Client: A methionine sits on a loop of my target, a periplasmic chaperone from Haemophilus influenzae HK1212, and my nanobody meets it there.

The target sequence is: MLDIPPKPSKAFLESNQNFLQFAVRSRLKFFYRPENLPMKPEEAYKMVRWQAVSNGVNVNNPTPYYLSYVSAEVNRTPLKKVRMVAPFSQAVFEGKGTHKGDKLKWYLVNDYGGDSTGEAVLQ

The starting nanobody is: EVQLVESGGGVVQPGGSLRLSCVASRIDFENVAMAWYRQTPGNQRDWLATILSDGSALYADSVKGRFTVSRDNAKNTVYLQMNSLRPEDTALYYCRDLVDKYWGQGTLVTVSS

The predicted pose of the binder on its target:
Amino acid sequence: MLDIPPKPSKAFLESNQNFLQFAVRSRLKFFYRPENLPMKPEEAYKMVRWQAVSNGVNVNNPTPYYLSYVSAEVNRTPLKKVRMVAPFSQAVFEGKGTHKGDKLKWYLVNDYGGDSTGEAVLQ
Amino acid sequence: EVQLVESGGGVVQPGGSLRLSCVASRIDFENVAMAWYRQTPGNQRDWLATILSDGSALYADSVKGRFTVSRDNAKNTVYLQMNSLRPEDTALYYCRDLVDKYWGQGTLVTVSS
């Protein structure tokens, strides 16, 4: 069972119209960065799920962090359309010949000028 | 091979503004994350800002609110708009291709009264 909170309701978003306009312009990351986040960023990287799909790799971010991916590769081949993955969101990083069990290497940057690298196995 | 050419540096008074440019010679620029760094003599290069391929931007606390990074993929160019400049912003400014790990040669910014 995943302990991921649901997306904000439509009523909540409408009741905070001025704040929502600010959050949209700021790509929402200021709104969802409280001091007391439930986990460290390094632990969040390990929760990301990487799934082989027909046009590449689906990246599922079940965490409250923005994950600013710079690059990712499978079988020594760089994926394309690598991008930031918002909290509780998914994206497809494009590539050919990706299969379940393949090893993926990822590289991201954080909000403090640091970076992290890691590996995953495609589900 | 990627070449990165920075420009736009110069001498400016405190409180002034400069816009730096970095032109990249690569054909898939729209898929590349780029960053700006600066370096003073005897120190490590300090990260300032990153712009991801989708235009999302990240900033160091020291420049947040004063510097803005942007990109023009049609021109293979990344910009750093620097406002409210201070003497401590004096440095050699570099752009970097974060995917292939290339650095430019730098452009000098001097902030002095």

How do they fit together?

Consultant: All structures and outcomes here are computed, with each effect judged by comparing predicted interfaces, and nothing is measured. Numbering is sequential along each chain, not by an antibody scheme. The methionine is Met84, touched by the binder's Leu52 and Ser56 in CDR2. The binder's Ala33 in CDR1 and Leu98 in CDR3 rest on the target's strand residue Val70, while framework Trp47 covers target Asp111, Tyr112 and Gly113. Each step edits the parent, meaning the best binder so far.

Client: What does Asp54 to Val in CDR2 do?

Consultant: It is predicted to be damaging. Asp54 lies against the target's Arg83, and with valine the binder has no reliable placement. An acid probably suits that positive neighbor better than a hydrocarbon does. The parent stays.

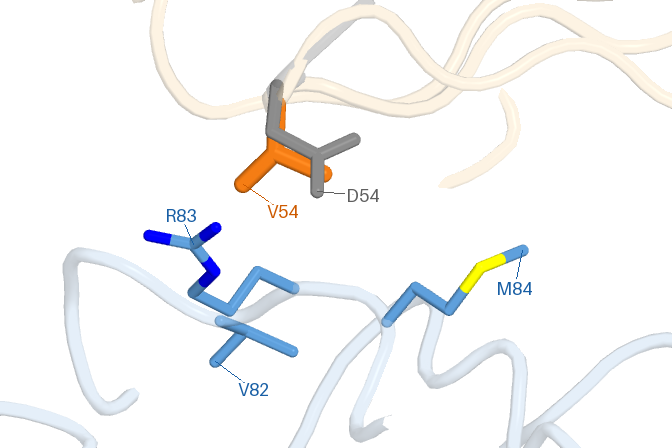
Asp54 to Val beside Val82, Arg83 and Met84, with the old side chain gray, the new one orange and target residues blue. Only one of the repeated predictions is pictured each time, with dashes for its possible hydrogen bonds; only those that persist from model to model count as bonds in the text.

Client: And Leu52 to Tyr with Ser56 to Asn?

Consultant: The pair gives a predicted loss and is dropped. Leu52 touches the target's Ser68 and Met84, Ser56 also touches Met84, and the variant's position is uncertain. Tyrosine may fit poorly in leucine's space, but neither edit is isolated.

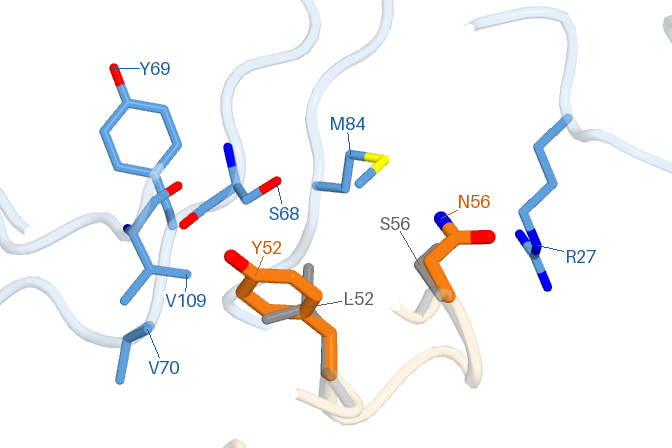
Leu52 to Tyr and Ser56 to Asn, with target Ser68, Val70 and Met84.

Client: What about Leu98 to Val?

Consultant: Predicted affinity is lower, so leucine stays. It rests on the target's Val70, whereas the valine variant finds no dependable pose. Valine is nonpolar too, but shorter and branched nearer the backbone, so reach and shape may matter.

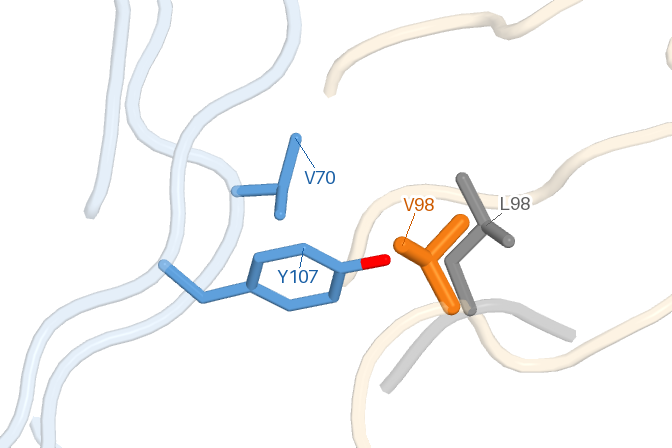
Leu98 to Val, with target Val70 and Tyr107.

Client: How does Leu58 to Glu in CDR2 fare?

Consultant: The predicted effect is negative, and the parent stands. Leu58 only grazes the target's Ser68, Met84, Val109, Asn110 and Asp111, yet glutamate leaves the docking unresolved. Leucine may suit that partly oily edge, and an acid could also be repelled by Asp111.

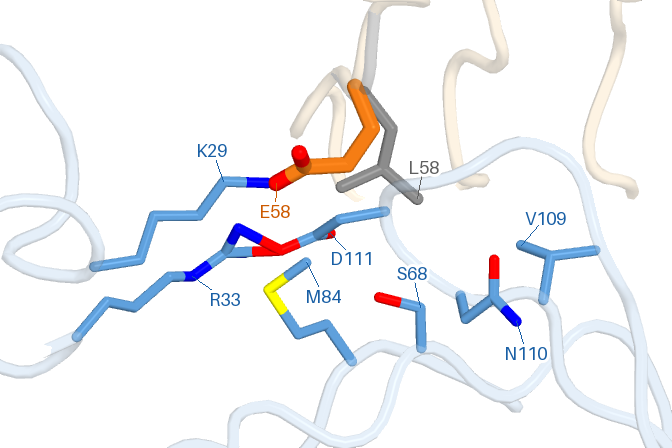
Leu58 to Glu, with target Met84, Val109 and Asp111.

Client: What comes of Asp100 to Asn in CDR3?

Consultant: A large predicted gain, and this becomes the parent. Neither residue holds a steady contact with the target. The pose shifts, however, and the binder's Asn31 and Asp54 gain hydrogen bonds to the backbone of target Lys81 and Met84, respectively. Those bonds may account for the gain, though the contacts don't explain why removing this charge moves the binder.

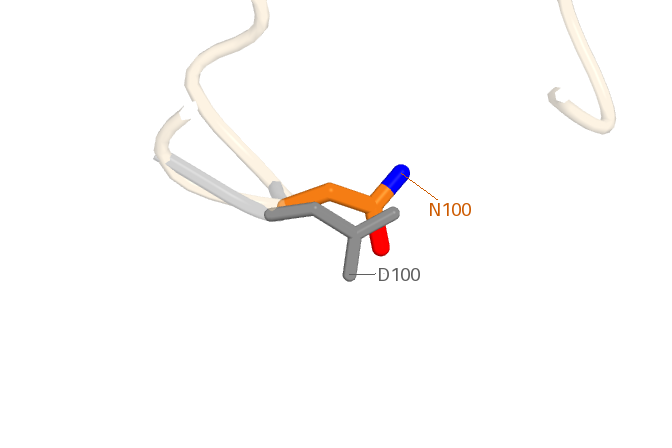
Asp100 to Asn, with the old binder laid onto the new pose and no target residue near enough to draw.

Client: What about Ala33 to Ser with Leu58 to Asp?

Consultant: Together they are predicted to be very damaging, and neither is kept. Ala33 meets the target's Val70 and Leu58 skims the edge near Val109, but the variant cannot be placed with confidence. Both edits make a nonpolar side chain polar, and either could be responsible.

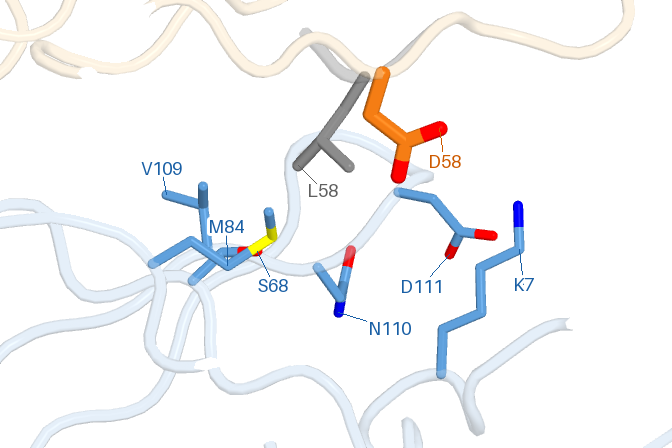
Leu58 to Asp, with target Met84, Val109 and Asp111.

Client: And Ser53 to Arg in CDR2?

Consultant: Predicted affinity is much lower, so the parent holds. Serine hydrogen-bonds to the backbone of target Val82. Arginine leans on Val82 and Lys81, bringing two positive charges together. The binder also loses Asn31's contact with target Lys80, and both Asp54's hydrogen bond and Ser56's contact with Met84. Repulsion and bulk plausibly disturb the fit along this loop.

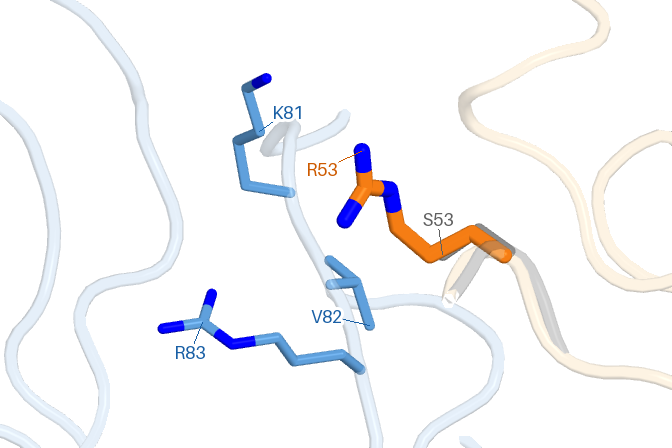
Ser53 to Arg, with target Lys81, Val82 and Arg83.

Client: What does Asp28 to Asn in CDR1 do?

Consultant: It brings a large predicted loss and is discarded. Asp28 just brushes the target's Lys80, while asparagine makes no lasting contact. The binder's Asn31 also loses its touch on Lys80 and its bond to the Lys81 backbone. Since the two side chains have similar shapes, the negative charge probably helps hold CDR1 near these lysines.

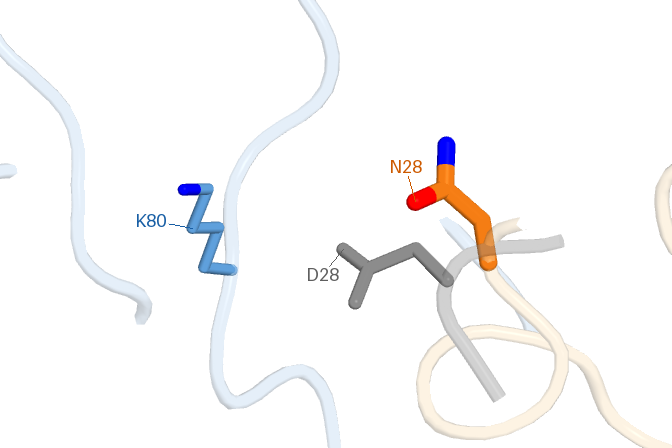
Asp28 to Asn, with target Lys80.

Client: How about Leu98 to Gln?

Consultant: The predicted effect is strongly negative, and leucine remains. Its contact with target Val70 gives way to an uncertain pose. Glutamine has the length that valine lacks but ends in a polar amide, suggesting that reach alone is not enough.

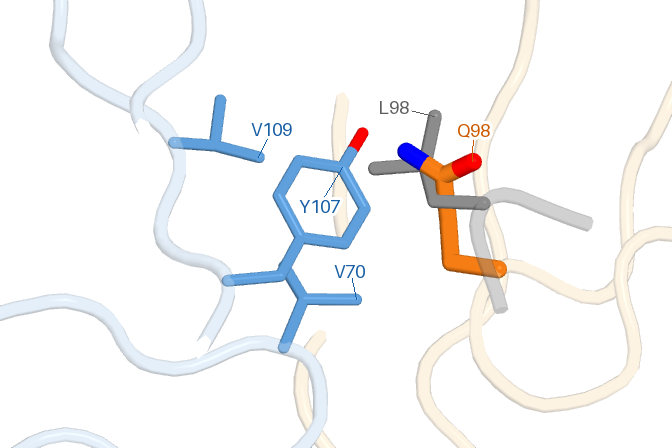
Leu98 to Gln, with target Val70, Tyr107 and Val109.

Client: And Ala33 to Leu with Ser56 to Phe?

Consultant: That pair is predicted to be highly damaging and is set aside. The small originals touch the target's Val70 and Met84, respectively, and with the larger replacements no trustworthy arrangement emerges. Crowding is plausible at either position.

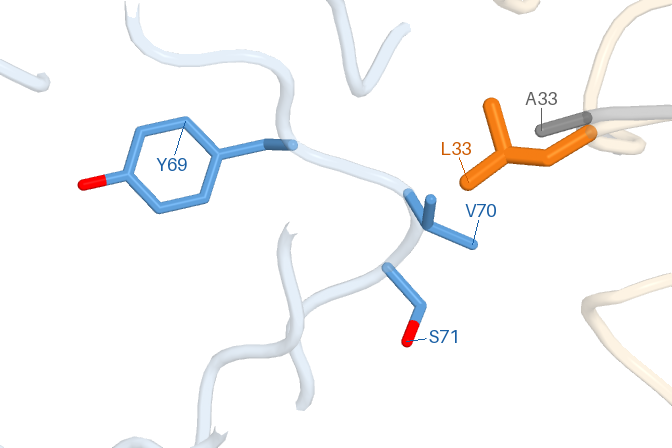
Ala33 to Leu, with target Tyr69, Val70 and Ser71.

Client: What about Ser56 to Asn alone?

Consultant: It is predicted to be advantageous and joins the parent. Asparagine touches the target's Met84 just as serine does, so the contacts give no clear reason, though a slightly larger side chain may fit more snugly. This casts suspicion on Leu52 to Tyr in the earlier pair, although that step has a different parent.

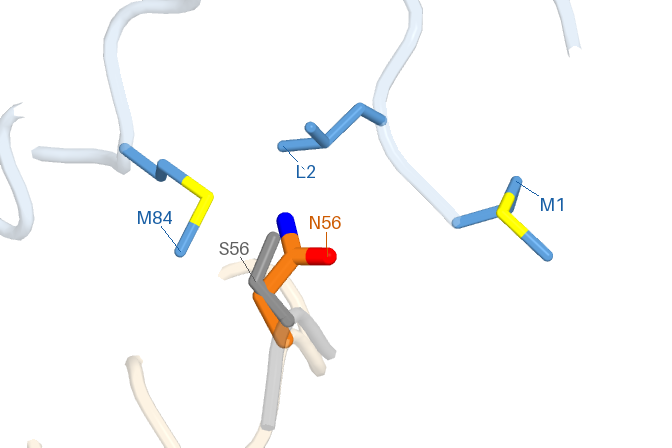
Ser56 to Asn, with target Met1, Leu2 and Met84.

Client: What happens with Asn31 to Glu in CDR1, plus Ser53 to Ala?

Consultant: Predicted affinity is higher, and both are carried forward. Glu31 keeps asparagine's contact with target Lys80 and its hydrogen bond to the Lys81 backbone, and adds a salt bridge to Lys81. Ala53 gives up serine's hydrogen bond and only grazes target Val82. The charge pairing is an appealing explanation, but the credit belongs to the edits together.

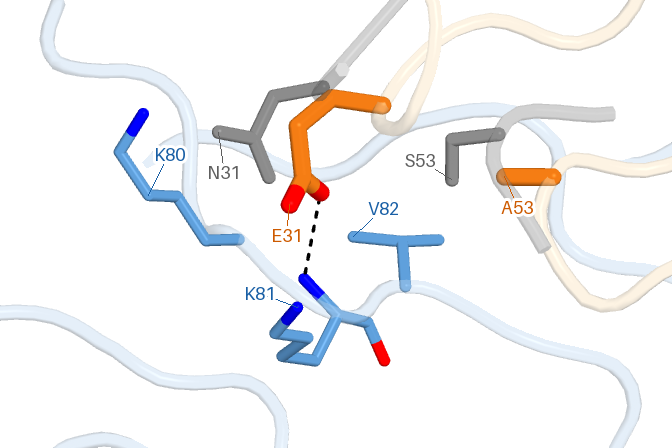
Asn31 to Glu and Ser53 to Ala, with target Lys80, Lys81 and Val82.

Client: And Leu98 to His?

Consultant: The result is a large predicted loss, leaving the parent unchanged. Histidine abandons target Val70, touching Val109 and hydrogen-bonding to Asp115 instead. The binder's Leu58 also reaches Val109, and its Lys101 forms a salt bridge with Asp115. These additions apparently cannot replace leucine's nonpolar fit against Val70.

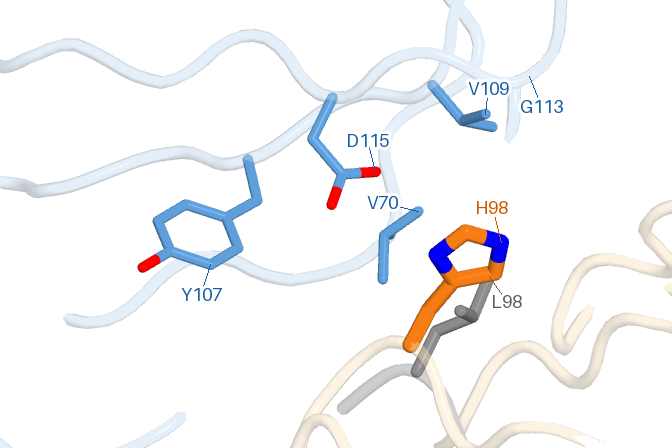
Leu98 to His, with target Val70, Val109 and Asp115.

Client: How does Leu52 to Ile fare?

Consultant: Predicted affinity is far lower, so it is not adopted. Isoleucine still touches the target's Ser68 and Met84, and the binder's Leu58 gains contact with Val109. The contacts don't explain the loss; perhaps branching next to the backbone spoils a close fit.

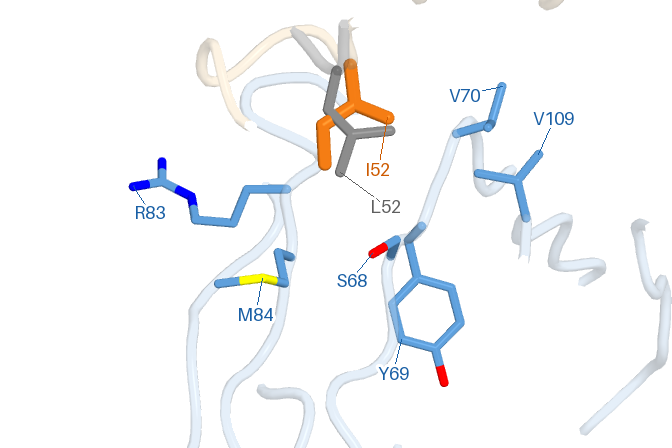
Leu52 to Ile, with target Ser68, Met84 and Val109.

Client: What about Leu58 to Tyr?

Consultant: It is predicted to be severely damaging, and the parent stays. Leucine's light touch around target Met84 and Val109 is replaced by an unreliable pose. Tyrosine is uncharged, so repulsion cannot explain every loss here. Leucine's moderate size and nonpolar character may both count.

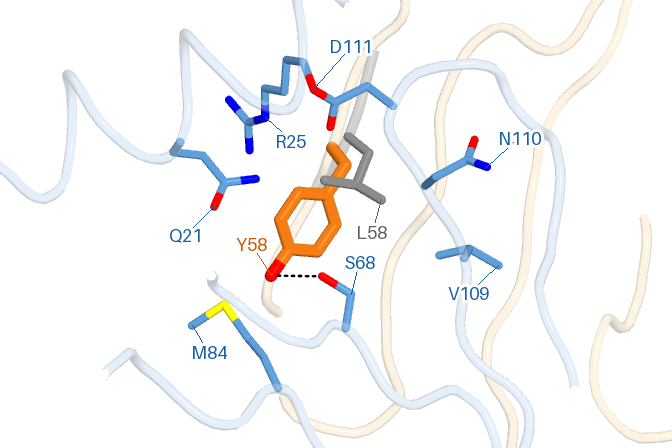
Leu58 to Tyr, with target Met84, Val109 and Asp111.

Client: And Glu31 to Tyr with Val99 to Gln in CDR3?

Consultant: The predicted effect is sharply negative, and both are dropped. Tyr31 still touches target Lys80 but loses the salt bridge and backbone bond to Lys81. Val99 meets target Val70 and Ser71, whereas glutamine keeps only Ser71. The binder's Leu98 gains a backbone hydrogen bond to target Tyr107, but its Asp28 loses the salt bridge it makes with Lys80 in the parent. Both charged and nonpolar contacts suffer, so the blame cannot be divided.

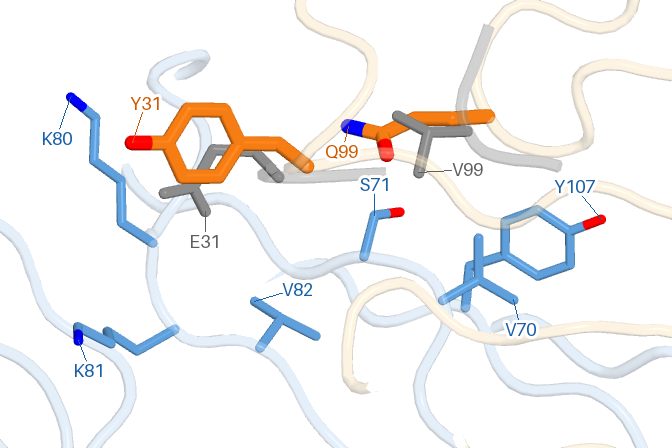
Glu31 to Tyr and Val99 to Gln, with target Val70, Ser71, Lys80 and Lys81.

Client: What does Asp28 to Leu with Val99 to Asp do?

Consultant: It gives a large predicted loss and is not kept. Leu28 has no steady contact in place of the salt bridge to target Lys80. The binder adopts a different pose, with Asp99 away from target Val70 and Ser71, forming a backbone hydrogen bond with Arg76 and a salt bridge with Lys103. Either edit might unseat the original arrangement.

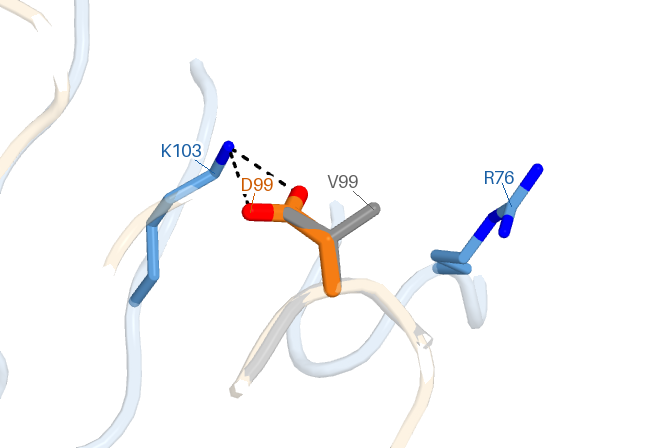
Val99 to Asp, with target Arg76 and Lys103.

Client: Which design comes out best overall?

Consultant: The one carrying Asn31 to Glu, Ser53 to Ala, Ser56 to Asn and Asp100 to Asn. Its predicted affinity is much higher than the starting binder's, and its interface is modelled with confidence.

Its sequence is: EVQLVESGGGVVQPGGSLRLSCVASRIDFEEVAMAWYRQTPGNQRDWLATILADGNALYADSVKGRFTVSRDNAKNTVYLQMNSLRPEDTALYYCRDLVNKYWGQGTLVTVSS

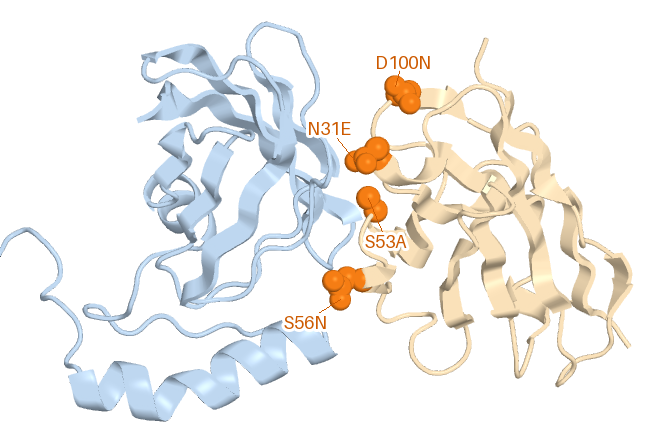
The whole final complex, with the target pale blue, the binder pale orange and side chains that differ from the start as orange spheres.

Client: So what does this target want from a binder?

Consultant: The predictions favor acids facing its positive loop: binder Asp28 at Lys80, Glu31 at Lys81 and Asp54 beside Arg83, with Glu31 and Asp54 also bonding to the loop's backbone. Over target Val70, they favor nonpolar Leu98, along with Ala33 and Val99, though those two change only in paired edits. Around target Met84, they favor Leu52 and Asn56, with Leu58 at the edge. Binder Trp47 covers target Asp111 to Gly113, but is never varied. Away from direct contact, asparagine is preferred to aspartate at binder position 100.

They favor keeping binder position 53 small, and avoiding a positive charge there beside target Lys81. They also argue against removing the acids or replacing the leucines at 52, 58 and 98, where even close relatives such as Ile52 and Val98 lower predicted affinity.